# Side-chain swaps in a minibinder against a bacterial cupin

The target was a bacterial cupin type-2 domain-containing protein, possibly just one domain of it.

Target sequence: MLTKVNVVNEVNALGQLFVYKKIARLNEHVLSVVQVENRTLDFHVHDLSDELFYVIEGSFELETKEGLTKVNQGEFIIVPRNTPHRPVVGKLTKFLMIELEGTLNKENSGDLYED

Starting binder sequence: GMTIAEKKAITAFLLSLFDAAKSPKRKKELRRDINRFIKRLKRALKTANPADAEIIKRLIEEQAKKVNDRN

Modelled complex:
Amino acid sequence: MLTKVNVVNEVNALGQLFVYKKIARLNEHVLSVVQVENRTLDFHVHDLSDELFYVIEGSFELETKEGLTKVNQGEFIIVPRNTPHRPVVGKLTKFLMIELEGTLNKENSGDLYED
Amino acid sequence: GMTIAEKKAITAFLLSLFDAAKSPKRKKELRRDINRFIKRLKRALKTANPADAEIIKRLIEEQAKKVNDRN
């Protein structure tokens, strides 16, 4: 049975900031939605997965060694594996995230250095 | 949790940014980032096996020495 997903409805139905909700799986990849406001996340790196950030609404900046890259509504950026980075978010921003299953299981609550 | 390889990579990255930073404001921000990461590494020590613990201790020491440098 085919099931369609409305990404806008899924992210708008979130009741909390900084909580990832898995909305679909494509092969080994997980599609998740999250909303973030007024937070500079800690630097993190994934050694096994590239990570796609698609902006459903709002805008943010991604900080890497090369500096800040602004990503606006309707745009995405793919962070290659082994690339230290952090999202810098001012106004409310709603994301679709795509990465290998298991990459975000550590709760991207702004304190990504889980141990 | 973060793998040992990932911990090493973030340590090297933060120290590189700290060394390259030119303004006191930027160094202060990065010192704060490094200190937060040190706190997470210390929590990781509580459950680390002995081999991992030695690596994590070294990563903590290297960062602590760098951020306590007054120059």
């Amino acid at each position: 049975m085919l099931t369609k997903v409305n990404v806008v409805n899924e992210v708008n139905a979130l009741g909390q900031l900084f909580v990832y909700k898995k909305i679909a799986r494509l092969n080994e990849h997980v599609l998740s939605v999250v909303q973030v406001e007024n937070r500079t996340l800690d630097f993190h790196v994934h050694d096994l997965s590239d990570e796609l950030f698609y902006v459903i609404e709002g805008s943010f900046e991604l900080e890497t060694k090369e500096g800040l890259t602004k990503v606006n509504q309707g745009e995405f950026i793919i962070v290659p594996r082994n690339t230290p980075h952090r999202p810098v978010v001012g106004k409310l921003t709603k994301f679709l995230m795509i990465e290998l299953e298991g990459t975000l299981n550590k709760e991207n609550s702004g304190d990504l250095y889980e141990d | 949790g973060m793998t040992i390889a990932e911990k090493k990579a973030i340590t090297a990255f933060l120290l590189s940014l700290f060394d390259a930073a030119k303004s006191p404001k930027r160094k202060k921000e990065l010192r704060r980032d490094i200190n937060r990461f040190i706190k997470r590494l210390k929590r990781a020590l509580k459950t680390a096996n002995p081999a991992d613990a030695e690596i994590i201790k070294r990563l903590i020491e290297e960062q602590a020495k760098k951020v306590n440098d007054r120059n």

All structures and effects of sequence changes were computed predictions, not measurements.

## 1. L14V

L14V, compared with the starting design, was predicted to reduce affinity for the target. Both side chains packed against target F43 from the binder's first helix, but with valine the binder shifted. Its F13 reached target H85 and its D33 reached F43, while its R36 lost a salt bridge to target D42. The shorter, β-branched valine may have fitted this helical site less well, and leucine stayed.

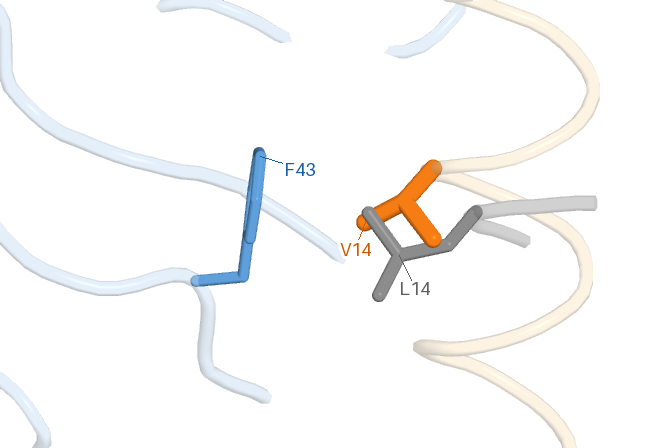
L14V beside target F43, with the old side chain gray, the new one orange and the target blue. Dashes in these pictures mark polar contacts in a single prediction; only those that persist from model to model count as bonds in the text.

## 2. T3S+A9I

Benchmarked against the working design, still the original sequence, T3S+A9I ranked higher for predicted binding. In the binder's opening loop, serine hydrogen-bonded to target D47, which threonine had only grazed. In helix 1, isoleucine lay against target V45 and P84, where alanine had hardly reached V45, and binder I10 also gained P84. Both the polar bond and the added nonpolar coverage could have helped. The pair was carried forward.

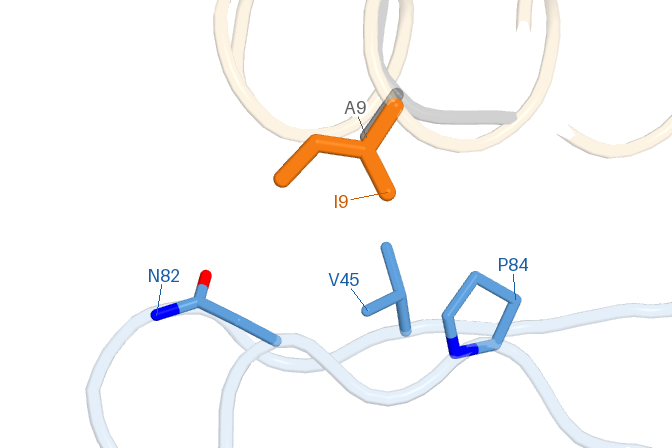
A9I with target V45, N82 and P84.

## 3. E6H+F13W

For E6H+F13W, modelled binding was far weaker than that of the working design. In helix 1, E6 had rested along target V45, H46 and D47 and hydrogen-bonded to the D47 backbone, while F13 had nestled among target F43, K65 and P84. The candidate could not be placed reliably and was dropped. Histidine may have missed the backbone bond, or tryptophan may have been too bulky.

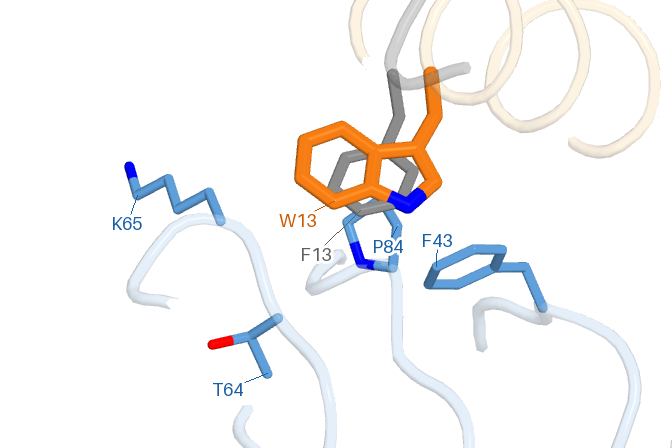
F13W with target F43, T64, K65 and P84.

## 4. R26K+D33K+F37H

The computed effect of R26K+D33K+F37H, all in helix 2, was unfavorable for binding. Two salt bridges disappeared: binder R26 to target E63, and binder D33 to target R86. K26 found no lasting partner, and K33 touched target F43 but put a positive charge near R86, a plausible source of repulsion. Position 37 made no consistent contact either way. Binder G1 gained a backbone hydrogen bond with target K106, while binder L14 lost F43. None of these swaps was kept.

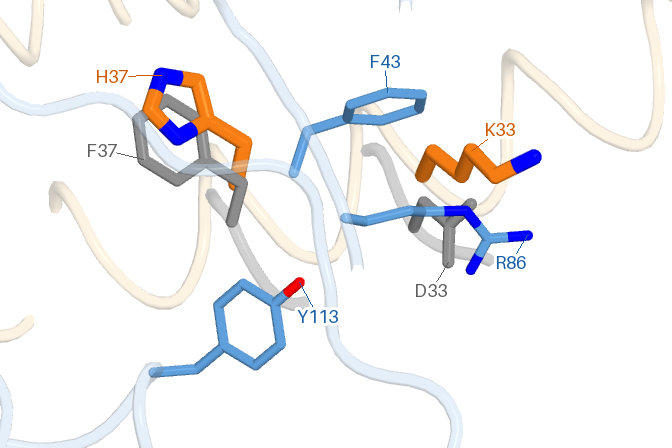
D33K+F37H with target F43, R86 and Y113.

## 5. F13L

With F13L in the binder, the complex was expected to be less stable than with the working design. Leucine still met target F43, K65 and P84, but binder E6 lost its packing against target D47, and binder I10 lost P84. A flat aromatic ring probably filled this site better than a branched chain, even though both were hydrophobic. F13 stayed.

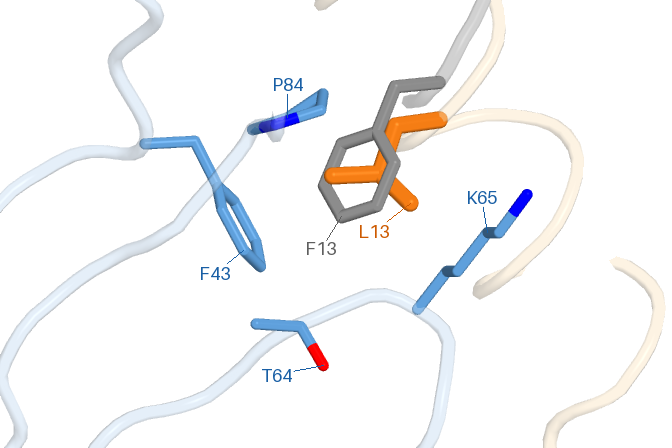
F13L with target F43, T64, K65 and P84.

## 6. A5K

A5K, compared with the working design, was predicted to enhance affinity. Alanine, early in helix 1, had scarcely reached target D47, whereas lysine lay against it. A long, positive side chain plausibly suited that acidic neighbor, although no salt bridge was modelled. Binder R36 also came near the similarly charged target R86. A5K joined the working design.

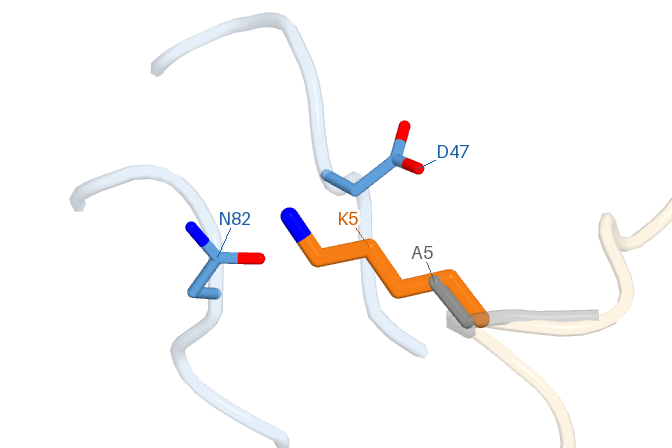
A5K with target D47 and N82.

## 7. R40A

Set against the working design, R40A ranked about equally for predicted binding. Alanine in helix 2 kept arginine's contact with target Y113, and binder M2 and F37 also settled against that tyrosine. Either the arginine contributed little or the new contacts made up for it. The swap was not adopted.

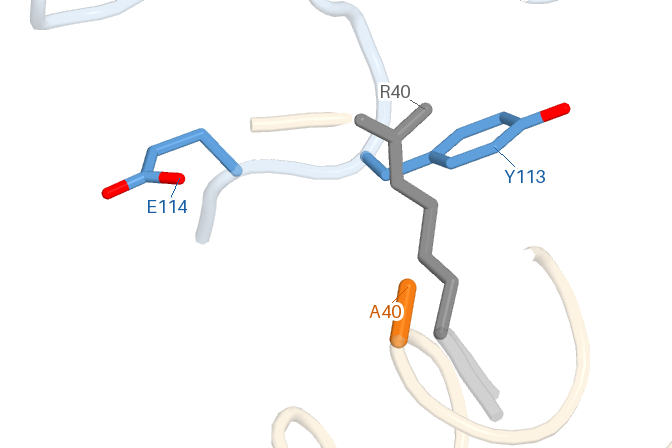
R40A with target Y113 and E114.

## 8. I10R+F13M

The I10R+F13M candidate's predicted binding was much weaker than the working design's. Binder I10 had covered target F43, H44, V45 and P84, and F13, one helical turn along, had touched target F43, T64, K65 and P84. No trustworthy arrangement emerged for the candidate. A charge on this largely nonpolar patch and the loss of the ring were both possible causes, and both swaps were discarded.

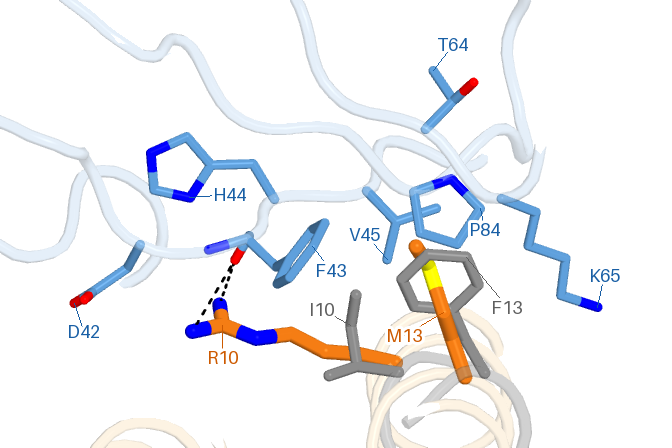
I10R+F13M with target residues including F43, V45, K65 and P84.

## 9. E6L+R36A

The modelled effect of E6L+R36A was strongly unfavorable for binding. Leucine still touched target V45 and D47 but could not make glutamate's hydrogen bond to the D47 backbone. In helix 2, alanine gave up the salt bridge to target D42 and only brushed target L112. The binder moved, and its S3 and K5 lost their contacts with D47. Losing polar anchors on both helices probably explained the drop, though their shares could not be separated. E6 and R36 stayed.

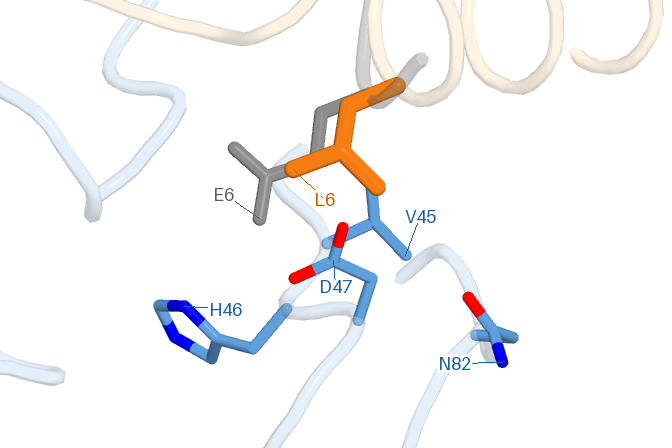
E6L with target V45, H46, D47 and N82.

## 10. R26P

Once the binder acquired R26P, the complex was expected to be far less stable. Arginine had formed a salt bridge with target E63, despite sitting near target R86, and the proline candidate had no dependable placement. Proline lacks both the charge and the backbone NH used in helical hydrogen bonding, so it may have disturbed helix 2 as well as removing the bridge. R26 was retained.

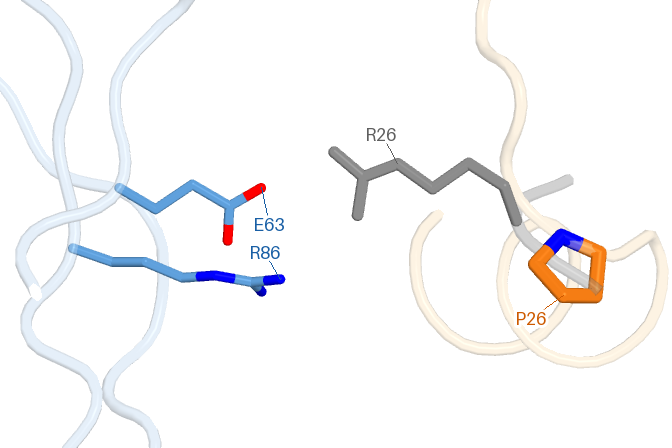
R26P laid onto the working design's pose, with target E63 and R86.

## 11. I10E+F13I

I10E+F13I, compared with the working design, was predicted to reduce affinity sharply. The original side chains had together covered the target surface around F43, V45 and P84, and without them the binder's position was uncertain. Burying glutamate there would probably be costly, and isoleucine could not reproduce a ring's shape. Neither swap was kept.

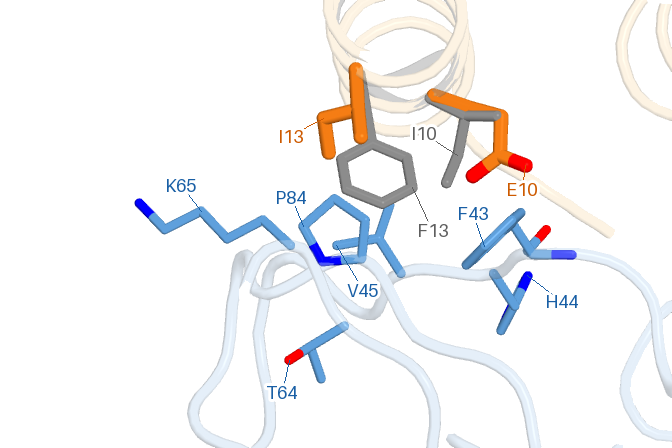
I10E+F13I laid onto the working design's pose, with target residues including F43, V45, K65 and P84.

## 12. L17Q+E29M+D33N

Benchmarked against the working design, L17Q+E29M+D33N ranked higher for computed binding. In helix 1, glutamine gave up leucine's contact with target F43 and only skimmed target K65. In helix 2, methionine leaned on target R86, where glutamate had lacked a regular partner. Asparagine traded aspartate's salt bridge with R86 for contact with target D42 and a hydrogen bond to the F43 backbone.

The binder shifted, so its F13 left target T64 and its R36 no longer sat near the positive R86. The new contacts and reduced repulsion may have outweighed the losses, but no single swap could be credited. All three were carried forward.

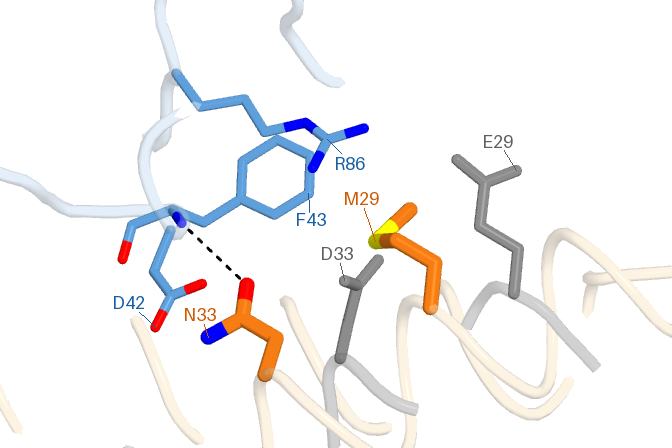
E29M+D33N with target D42, F43 and R86.

## 13. F13D

For F13D, computed binding was far weaker than that of the updated working design. The binder's phenylalanine had sat against target F43, K65 and P84, and with aspartate no convincing complex emerged. A small, charged group was probably a poor replacement for that broad nonpolar face, even with K65 nearby. The swap was rejected.

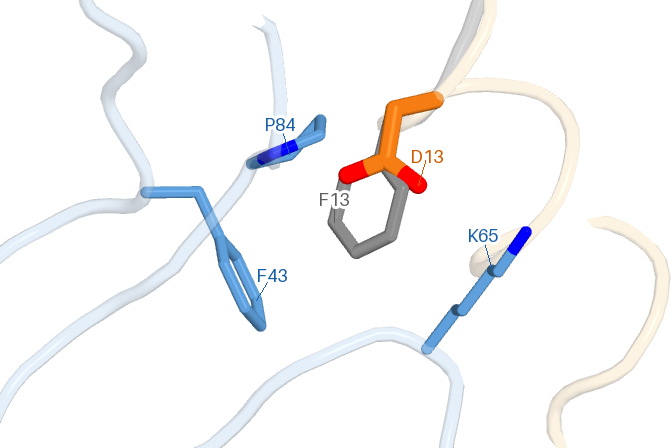
F13D laid onto the working design's pose, with target F43, K65 and P84.

## 14. K5M+E6P+F13M

The predicted effect of K5M+E6P+F13M was very unfavorable for binding. Binder K5 and E6 had both engaged target D47, and binder F13 had occupied the site between target F43, K65 and P84. The candidate's placement was too uncertain to read new contacts. Proline could have distorted helix 1, but the lost charges or ring could equally have been responsible. The working design was unchanged.

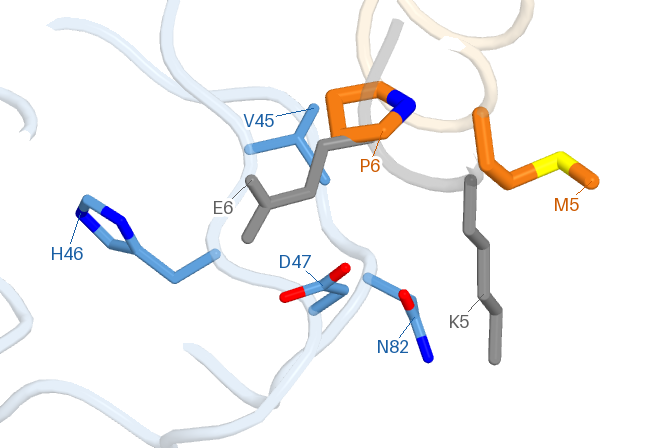
K5M+E6P with target V45, H46, D47 and N82.

## 15. L30F

With L30F in helix 2, the complex was expected to be less stable. Phenylalanine pressed against target F43, which leucine had only just reached. However, binder L14 lost F43, binder M29 lost target R86, and binder R26 was no longer near R86. The larger ring seemingly gained its contact at its neighbors' expense, and L30 stayed.

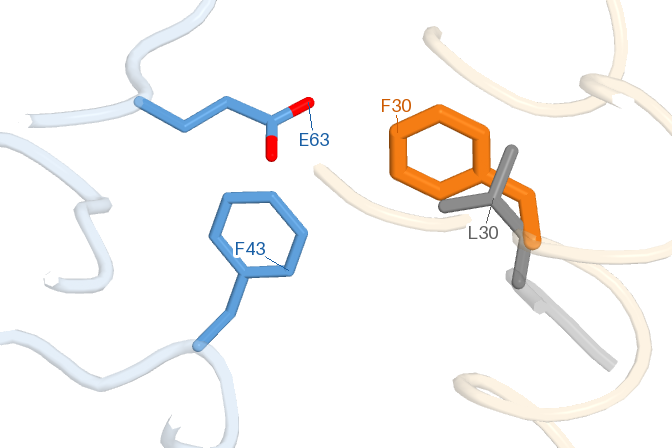
L30F with target F43 and E63.

## 16. F13M

F13M alone, compared with the working design, was predicted to reduce affinity greatly. Without the ring against target F43, K65 and P84, the binder could not be positioned with confidence. Methionine is hydrophobic but slim and flexible, which again suggested that shape mattered here. This swap might also have accounted for much of the loss in candidates 8 and 14. It was not kept.

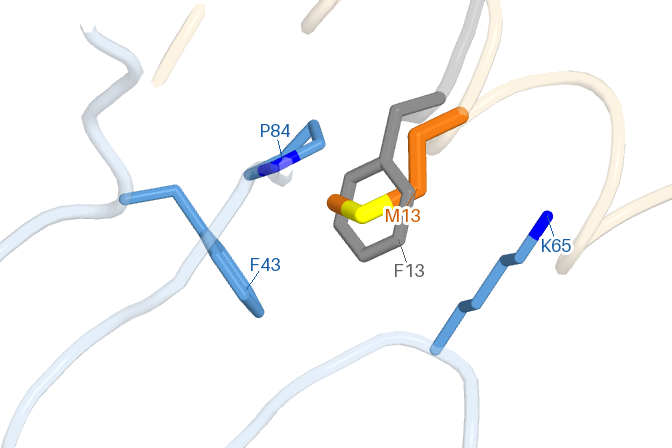
F13M with target F43, K65 and P84.

## 17. S3L+R26H+N33F

Set against the working design, S3L+R26H+N33F ranked far lower for predicted binding. Each replaced binder residue had made a polar link: S3 to target D47, R26 to target E63, and N33 to the backbone of target F43. No reliable complex was obtained. Leucine and phenylalanine side chains cannot make those hydrogen bonds, and histidine is shorter than arginine and mostly neutral, so any of the three could have hurt. All were dropped.

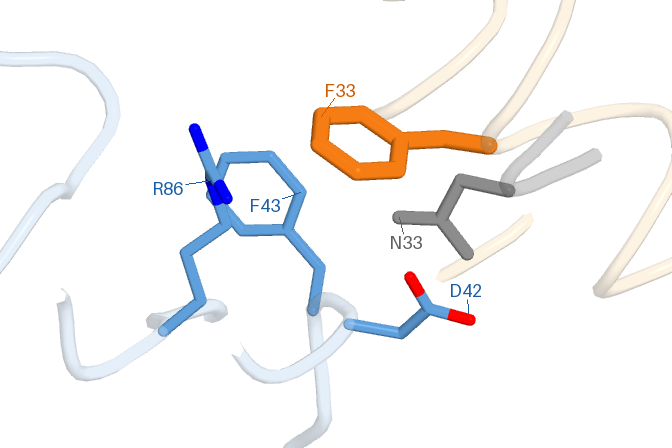
N33F with target D42, F43 and R86.

## 18. I10L

The I10L candidate's modelled binding was stronger than the working design's. Isoleucine had by then been touching target H44, V45 and P84, whereas leucine met target F43 and H44. Reaching F43, or leucine's greater preference for helices, may have helped, though the contacts alone did not explain the gain. The swap was kept.

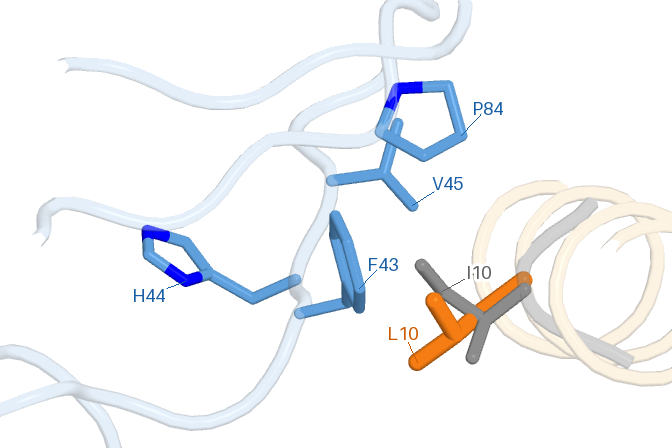
I10L with target F43, H44, V45 and P84.

## The final design and what the predictions favored

The best design carried T3S+A5K+A9I+I10L+L17Q+E29M+D33N. Its predicted binding was far better than that of the start, and its interface was modelled with confidence.

Final binder sequence: GMSIKEKKILTAFLLSQFDAAKSPKRKKMLRRNINRFIKRLKRALKTANPADAEIIKRLIEEQAKKVNDRN

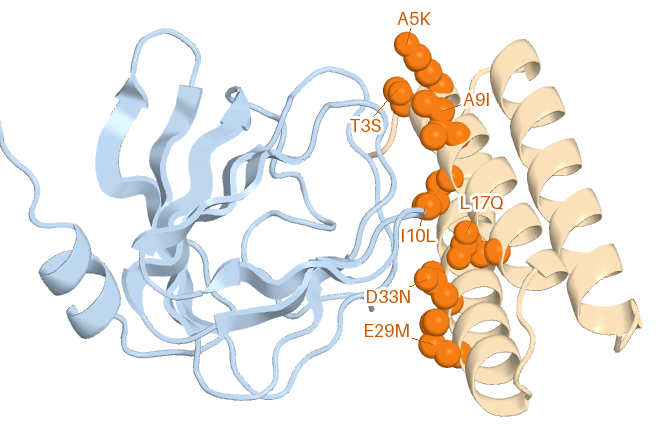
The whole final complex, with the target pale blue, the binder pale orange and side chains that differ from the start as orange spheres.

The predictions favored a nonpolar face on binder helix 1 covering target F43, V45 and P84, with isoleucine at 9, leucine at 10 and 14, and above all phenylalanine at 13. Polar links surrounded that patch. Binder S3, K5 and E6 gathered at target D47, while arginines at 26 and 36 paired with target E63 and D42. Binder M29 rested on target R86, and binder N33 bonded to the target F43 backbone. Support for positions 3, 6, 9, 29, 33 and 36 came only from combined swaps, so those preferences were less certain.

The predictions disfavored replacing binder F13, even with another hydrophobic residue, as well as valine at 14, proline at 26 and a bulky ring at 30. Combinations that put a charge at 10, placed lysine at 33 near target R86 or removed E6 also fared poorly.